Engineer: The target is single-stranded DNA-binding protein from Bacillota: MENNHVELKGTLTRNIEVSKSQKGNSFTKFTLKCLRDDQGTRFDYVGCIAFSEIAEELEKVGTSNTKFKIIGNLQTSSYKKDDQKIYSMNVVVESFELSNE

The starting nanobody, numbered sequentially along its chain, is: EVKLVESGGGLVQPGGSLRLSCAASGFSIYAYRMAWYRQTPGKQRDLVADIAGAKYTNYGDSVKGRFTISRDNTKNTVYLQMNSLKPEDTAVYYCTARKYSYNRNRPSPESWGQGTQVTVSS

Predicted starting complex, target first:
């Protein structure tokens, strides 16, 4: 039983790029374009983040328009910019599967 | 059901070339990690090359620069082009497939073909 569970299918909007945090940990932020309606005319652009081995595995195969199924959880984060606290919400990837082109 | 059928093996002279094929059915090869392994008698299977997604390829050190893995999605077939063959490349070559995924709880199972013999005469 899990009280924070997200399952998404969608396509990448750009190539996966892995970065290093200030502490040296690998991560990648990316956007998954998810179909919203049956007619294929509406989309949600869902922010995602992956860490460590998951990020590295995503980079190996993830190019613009690659399809993934992602399982993860929603997490919020914040940082300061110009004395303001900026909030964001992302799906943190727990597992993924490459889908058909 | 995942099925893999290798072909293209045979006898070749040192310095020669062969092209192995692995015809896949029951899945789209794009969504899988496809690989070639080889095995000589009395030894463990060695990774020769693998391919996944749009851009990932990798080669064993002893074949890098001589062998090329590729695929044709319209034929759902993976290839291994083997150039500058040496007697030490003599082995049974196996095609394998494993769904390209990351799951912290269980790895995807790997399917194996029956193998094709490559013999490089000295």
């Amino acid at each position: 039983m899990e009280n924070n569970h997200v399952e998404l299918k969608g396509t990448l909007t750009r190539n996966i790029e892995v970065s290093k945090s200030q502490k040296g940990n690998s991560f990648t932020k990316f956007t998954l374009k998810c179909l919203r309606d049956d007619q294929g005319t509406r989309f949600d652009y869902v922010g995602c983040i992956a860490f460590s081995e998951i990020a590295e595995e995503l980079e190996k195969v993830g190019t613009s328009n690659t399809k993934f199924k992602i399982i993860g959880n929603l997490q919020t984060s914040s940082y300061k910019k110009d004395d303001q606290k900026i909030y964001s919400m992302n799906v943190v990837v727990e597992s993924f599967e490459l889908s058909n082109e | 059901e995942v099925k893999l059928v290798e072909s293209g093996g045979g006898l070749v002279q040192p310095g020669g070339s062969l092209r192995l094929s692995c015809a896949a059915s029951g899945f789209s090869i794009y969504a899988y990690r496809m690989a070639w392994y080889r095995q000589t008698p009395g030894k463990q299977r060695d990774l020769v090359a693998d391919i996944a997604g749009a851009k990932y390829t990798n080669y064993g050190d002893s074949v890098k620069g001589r062998f090329t893995i590729s695929r044709d999605n319209t034929k759902n077939t993976v290839y291994l082009q083997m150039n500058s063959l040496k007697p030490e490349d003599t082995a049974v070559y196996y095609c394998t497939a494993r769904k390209y995924s990351y799951n912290r709880n269980r790895p995807s199972p790997e399917s194996w073909g029956q193998g094709t013999q490559v013999t490089v005469s000295s």

Analyst: All structures and binding outcomes here are computed predictions, and none is an experimental measurement.

Engineer: The first trial pairs A31F in the binder's CDR1 with A52L in CDR2. What happens?

Analyst: The modelled interaction gets weaker, so the starting design remains the template, the best so far. Binder A31 only grazes target L98, S99 and N100, and A52 grazes target V61. With both enlarged, the binder cannot be placed reliably. Crowding is plausible, but neither substitution can be blamed individually.

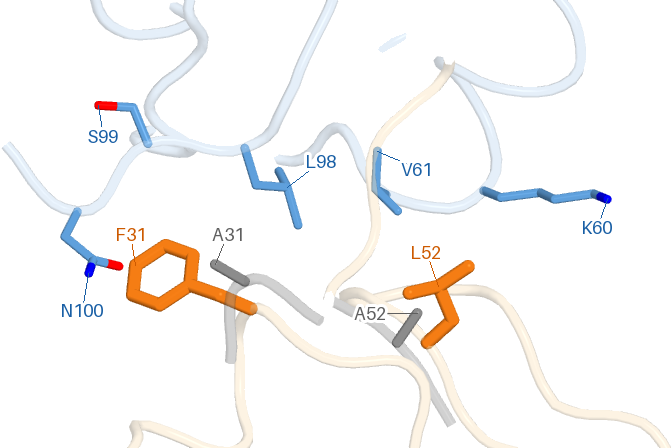
A31F and A52L are shown with target K60, V61 and L98 to N100, with old side chains gray, new ones orange and target residues blue. Throughout, dashed lines are the polar contacts of just the one model drawn; the text goes by what most predictions agree on, which may be fewer bonds.

Engineer: What about Y30S in CDR1?

Analyst: Predicted binding is about the same, and the template stays. The tyrosine brushes target T66, L98 and S99, whereas serine hydrogen-bonds to target N100. Binder A31 also gains contact with target S99 and a backbone hydrogen bond to N100, without any clear net benefit.

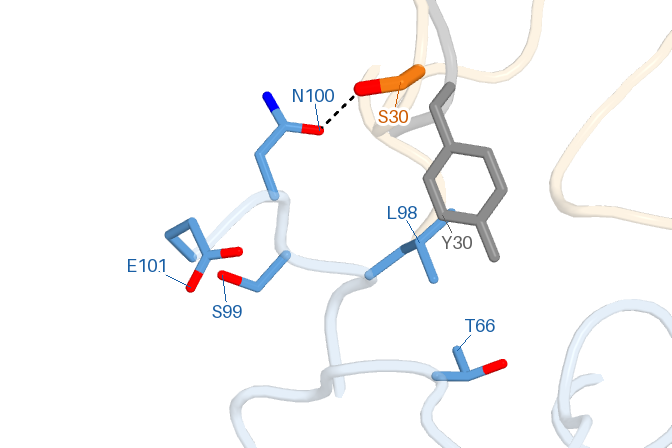
Y30S is shown with target T66, L98, S99, N100 and E101.

Engineer: How do A31T in CDR1 and A54D in CDR2 fare together?

Analyst: They give a better predicted binder, which becomes the template. Threonine rests against target L98, S99 and N100, which alanine hardly reaches, and binder S28 gains a hydrogen bond to N100. Binder position 54 goes from grazing target V61 and T63 to grazing only T63. The contacts suggest that threonine fills a small gap, but the pairing leaves the credit unassigned.

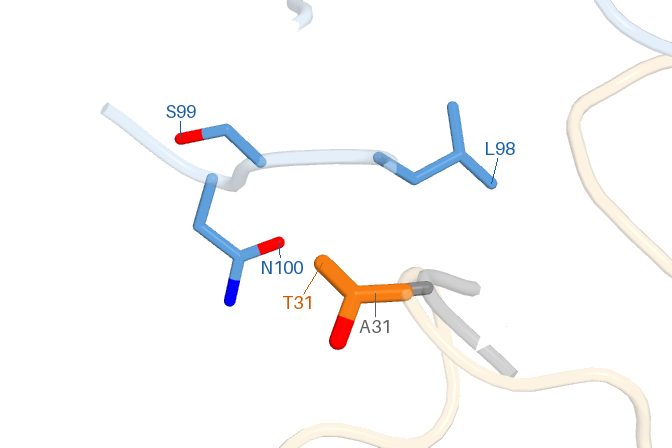
A31T is shown with target L98, S99 and N100.

Engineer: And S28D, in CDR1 of that template?

Analyst: It is predicted to improve binding and is carried forward. Both serine and aspartate hydrogen-bond to target N100. A charged carboxylate is generally a stronger acceptor than a hydroxyl, so the gain may come from a better bond to the same partner.

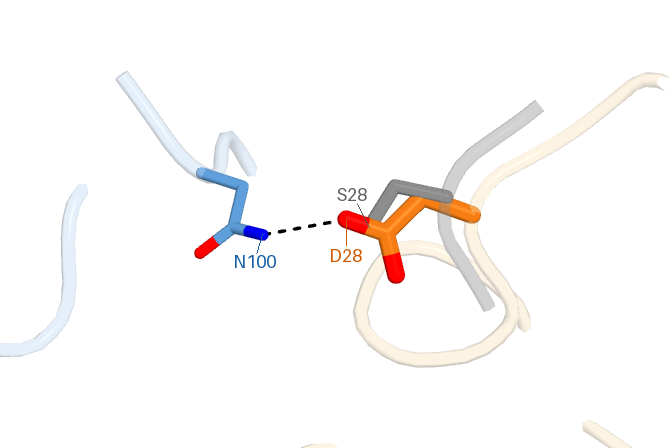
S28D is shown with target N100.

Engineer: What does K55Y do in CDR2?

Analyst: The modelled interaction holds roughly level, so the template keeps lysine. K55 hydrogen-bonds to the backbone of target E59 and lies against K60, V61 and T63, where a target helix runs into a loop. Tyrosine retains only the T63 contact, which suggests that the others contribute little or that the ring makes up for them.

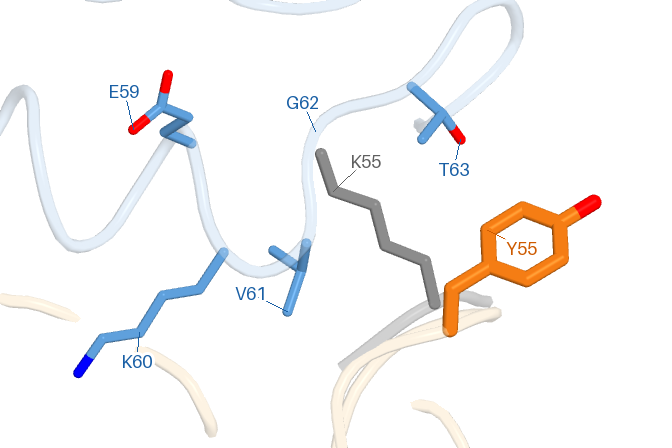
K55Y is shown with target E59 to T63.

Engineer: How does N105Y in CDR3 compare?

Analyst: It outperforms the template in silico and replaces it. Neither asparagine nor tyrosine makes a lasting contact with the target, so the contacts do not explain the gain. An effect on the shape of the binder's loop is possible.

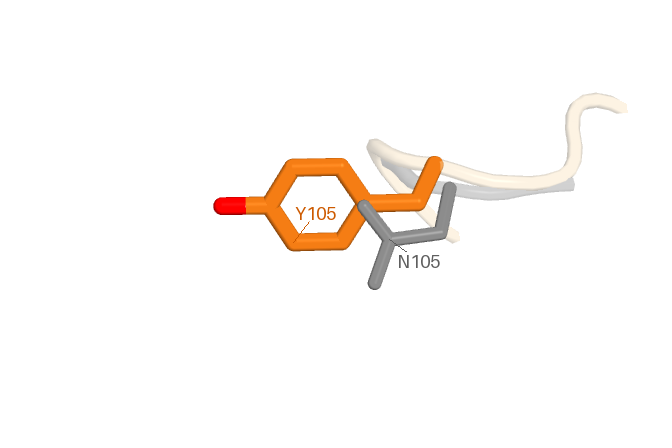
N105Y is shown with no target residue close enough to be drawn.

Engineer: The template now carries S28D, A31T, A54D and N105Y. What follows from K99Y in CDR3?

Analyst: A large predicted loss, and lysine stays. Binder K99 lies against target E97, its salt-bridge partner in the starting design. With tyrosine, no dependable bound arrangement emerges. A flexible, positive side chain probably suits this acidic spot on the target's strand better than a bulky neutral ring.

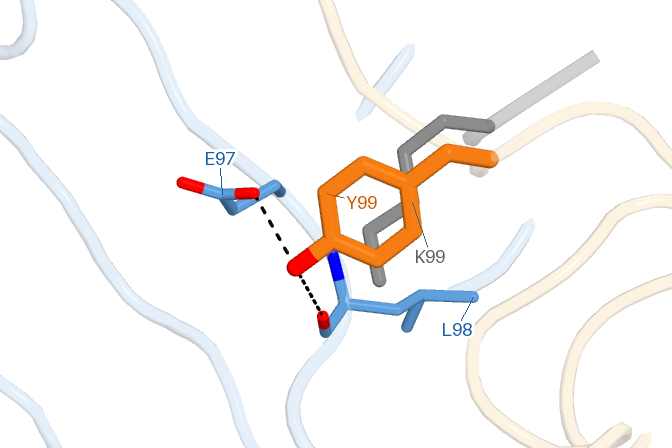
K99Y is shown with target E97 and L98.

Engineer: And Y100A, at the next binder position?

Analyst: The modelled interaction gets much weaker, so the template is unchanged. Tyrosine hydrogen-bonds to both the side chain and backbone of target E57 and nestles against E57, V61, F96 and L98, spanning helix and strand. Alanine keeps only the contact with L98, including their backbone hydrogen bond. Binder K55 also loses its hold on target E59, K60 and V61.

Binder R33 gains a salt bridge to target E57, but comes near the like charge of target K60. The site seems to need a ring to cover its hydrophobic patch and a hydroxyl to bond at the edge.

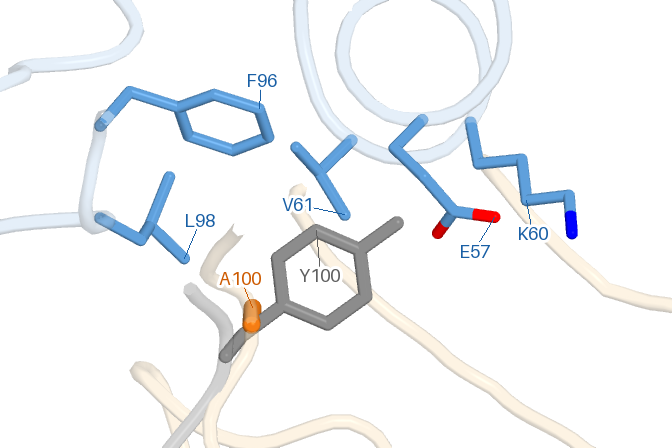
Y100A is shown with target E57, K60, V61, F96 and L98.

Engineer: What does Y30S do now that its CDR1 neighbours are D28 and T31?

Analyst: Again there is no clear predicted change, and tyrosine is kept. Here the ring leans on target N100, while serine hydrogen-bonds to it. Two such different side chains faring alike in both backgrounds suggests a tolerant position.

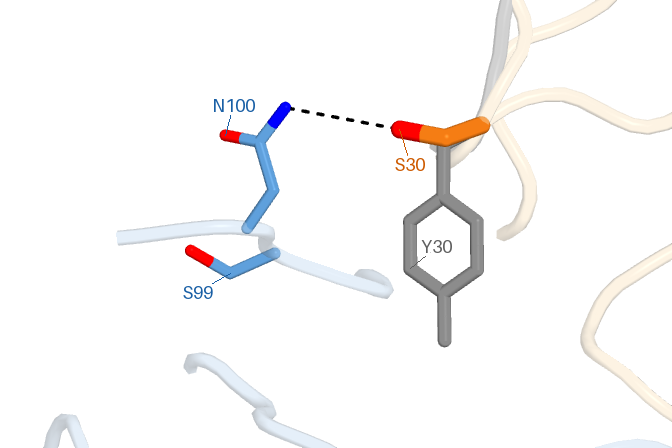
Y30S is shown with target S99 and N100.

Engineer: The next trial combines S101E and R106Y in CDR3. How does it come out?

Analyst: It is a far poorer predicted binder and is set aside. Binder S101 sits against target E97, and glutamate keeps that contact while bringing two negative charges together. Binder N103 loses contact with target S95, although K99 gains a salt bridge to target E97. Binder position 106 has no steady partner before or after. Repulsion is a reasonable suspect, but R106Y could also contribute.

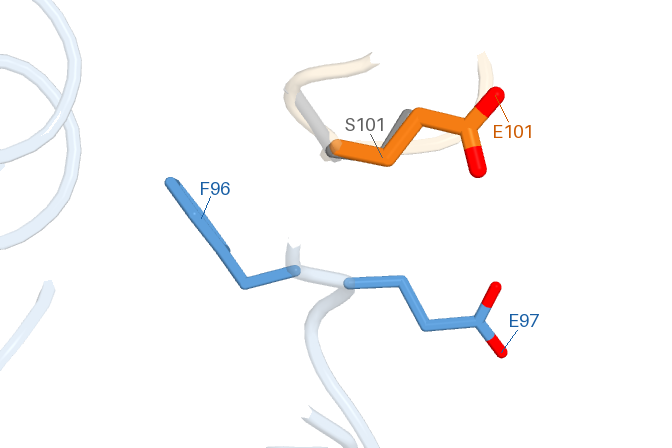
S101E is shown with target F96 and E97.

Engineer: What about T31Q in CDR1?

Analyst: It is predicted to impair binding severely, so threonine stays. Glutamine still meets target S99 and N100 but loses L98, and binder K55 loses target V61. A salt bridge from binder K99 to target E97 appears without rescuing the design. The compact, branched threonine probably fits beside L98 in a way that a longer polar side chain cannot.

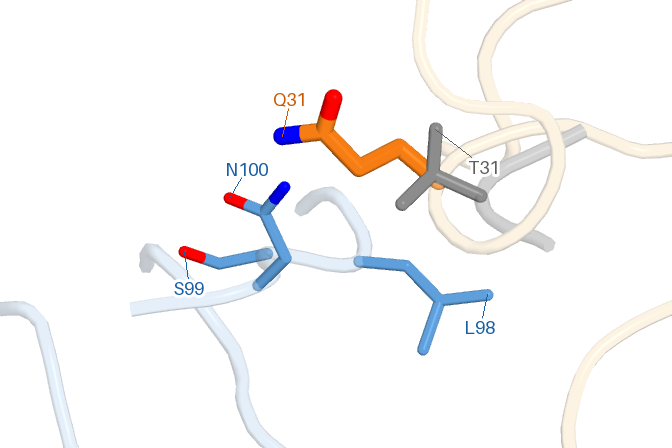
T31Q is shown with target L98, S99 and N100.

Engineer: How does S101M do in CDR3?

Analyst: It underperforms the template in silico and is dropped. Methionine touches target E97 just as serine does, so the contacts offer no clear cause. Since methionine is uncharged, its extra size or the missing hydroxyl may be responsible.

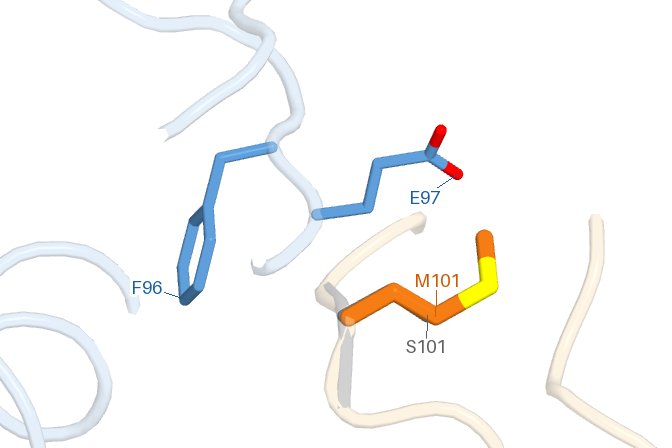
S101M is shown with target F96 and E97.

Engineer: And leucine there, S101L?

Analyst: The predicted loss is large, and serine remains. Leucine keeps the contact with target E97, but binder N103 comes away from target S95, while binder D54 gains a hydrogen bond to target T66. A branched hydrophobic group may disturb how CDR3 lies along the target's strand.

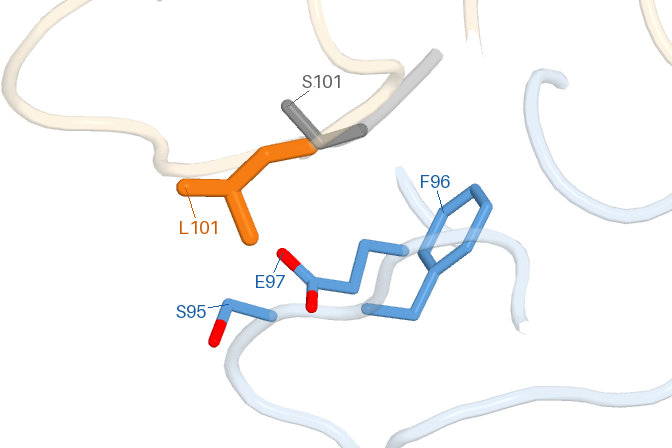
S101L is shown with target S95, F96 and E97.

Engineer: What does its isomer give, in S101I?

Analyst: A much weaker modelled interaction, which leaves the template as it is. Serine's contact with target E97 gives way to a complex too uncertain to describe. Isoleucine and leucine both fare worse than methionine, perhaps because an unbranched chain can bend out of the way more easily.

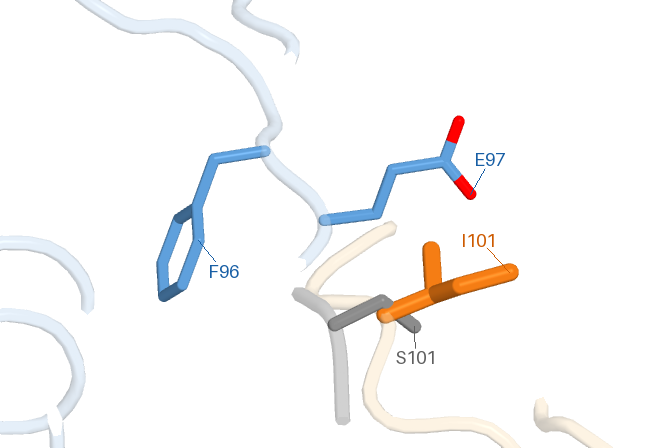
S101I is shown with target F96 and E97.

Engineer: What happens with T31Y in CDR1 plus S101F in CDR3?

Analyst: The pair is predicted to impair binding greatly, and neither is kept. In the template, T31 meets target L98, S99 and N100, and S101 meets target E97. With the two rings, the binder has no reliable placement. That fits limited room at both positions, though this trial cannot separate their effects.

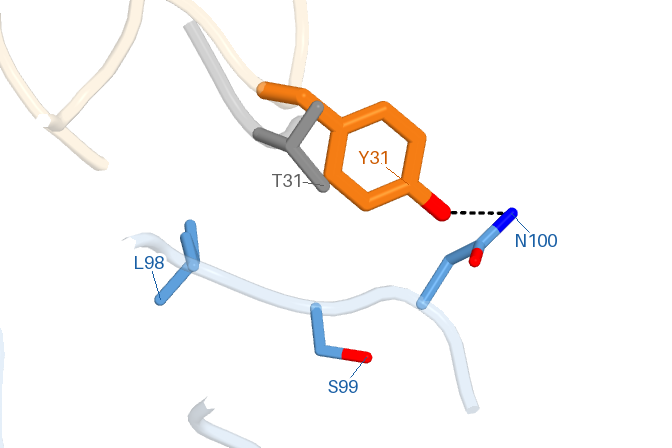
T31Y is shown with target L98, S99 and N100.

Engineer: How about Y56Q in CDR2?

Analyst: It makes a much poorer predicted binder, so tyrosine stays. The ring lies against target K60, while glutamine only skims K60 and V61. An aromatic face can cover lysine's hydrocarbon stem and attract its charge, which may be why an amide is a poor substitute.

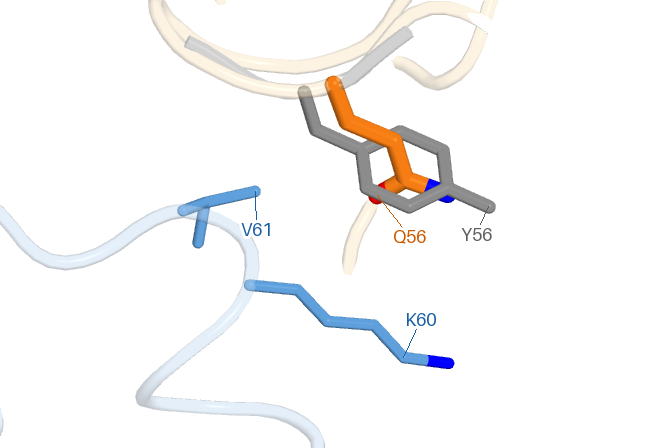
Y56Q is shown with target K60 and V61.

Engineer: And R104N in CDR3?

Analyst: It underperforms in silico by a wide margin, and arginine is retained. Neither side chain touches the target consistently, although binder Y30 loses its contact with target N100. That hardly explains so large a loss. Arginine might support the loop's shape or offer longer-range attraction to this acidic surface.

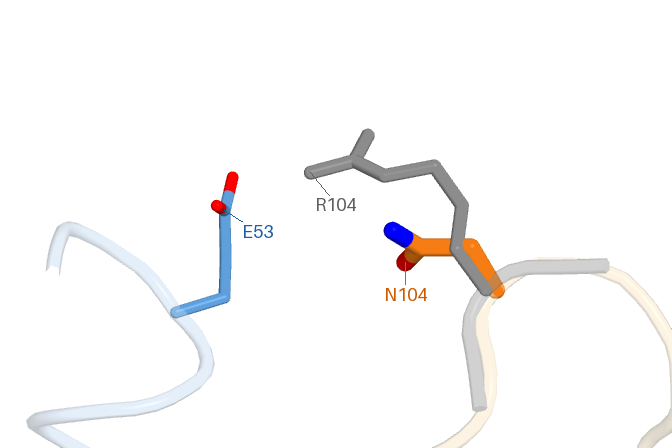
R104N is shown with target E53.

Engineer: What does Y102W do in the same loop?

Analyst: Predicted binding is essentially unchanged, and the template keeps tyrosine. Both rings rest against target E53, I54 and F96, and both residues form a backbone-to-backbone hydrogen bond with F96. An aromatic surface and the backbone pairing appear to suffice without tyrosine's hydroxyl.

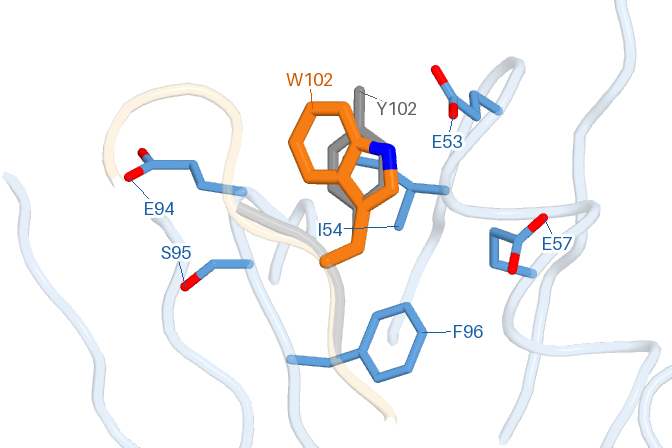
Y102W is shown with target E53, I54, E57 and E94 to F96.

Engineer: Which design is best overall?

Analyst: The template carrying S28D, A31T, A54D and N105Y. It is a far better predicted binder than the start, and its interface is modelled with moderate confidence. Its sequence is: EVKLVESGGGLVQPGGSLRLSCAASGFDIYTYRMAWYRQTPGKQRDLVADIAGDKYTNYGDSVKGRFTISRDNTKNTVYLQMNSLKPEDTAVYYCTARKYSYNRYRPSPESWGQGTQVTVSS

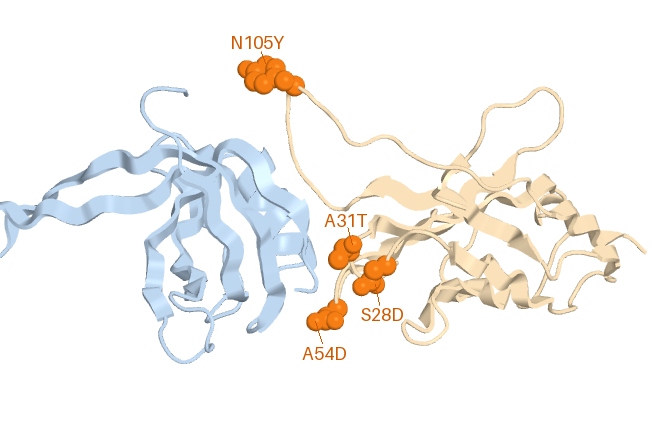
The whole final complex is shown with the target pale blue, the binder pale orange and the side chains that differ from the start as orange spheres.

Engineer: So what does this target want from a binder?

Analyst: The predictions favor a CDR3 that runs along the target's strand from S95 to L98, with binder Y100 and Y102 pairing backbones with it and reaching their rings toward the neighbouring helix. In the binder, they favor tyrosine at 100, tyrosine or tryptophan at 102, and lysine at 99 and a small serine at 101 beside target E97. Binder R104 and Y105 are preferred too, for reasons that direct contacts do not reveal.

Around that core, the predictions favor binder Y56 against target K60, a compact T31 against target L98 to N100, and D28 bonding to target N100. Binder D54 comes along with no separate evidence of benefit, while positions 30 and 55 tolerate the substitutions tried. They argue against long or bulky side chains at 31 and 101, probably against negative charge facing target E97, and against giving up the rings at 56 and 100 or the positive residues at 99 and 104.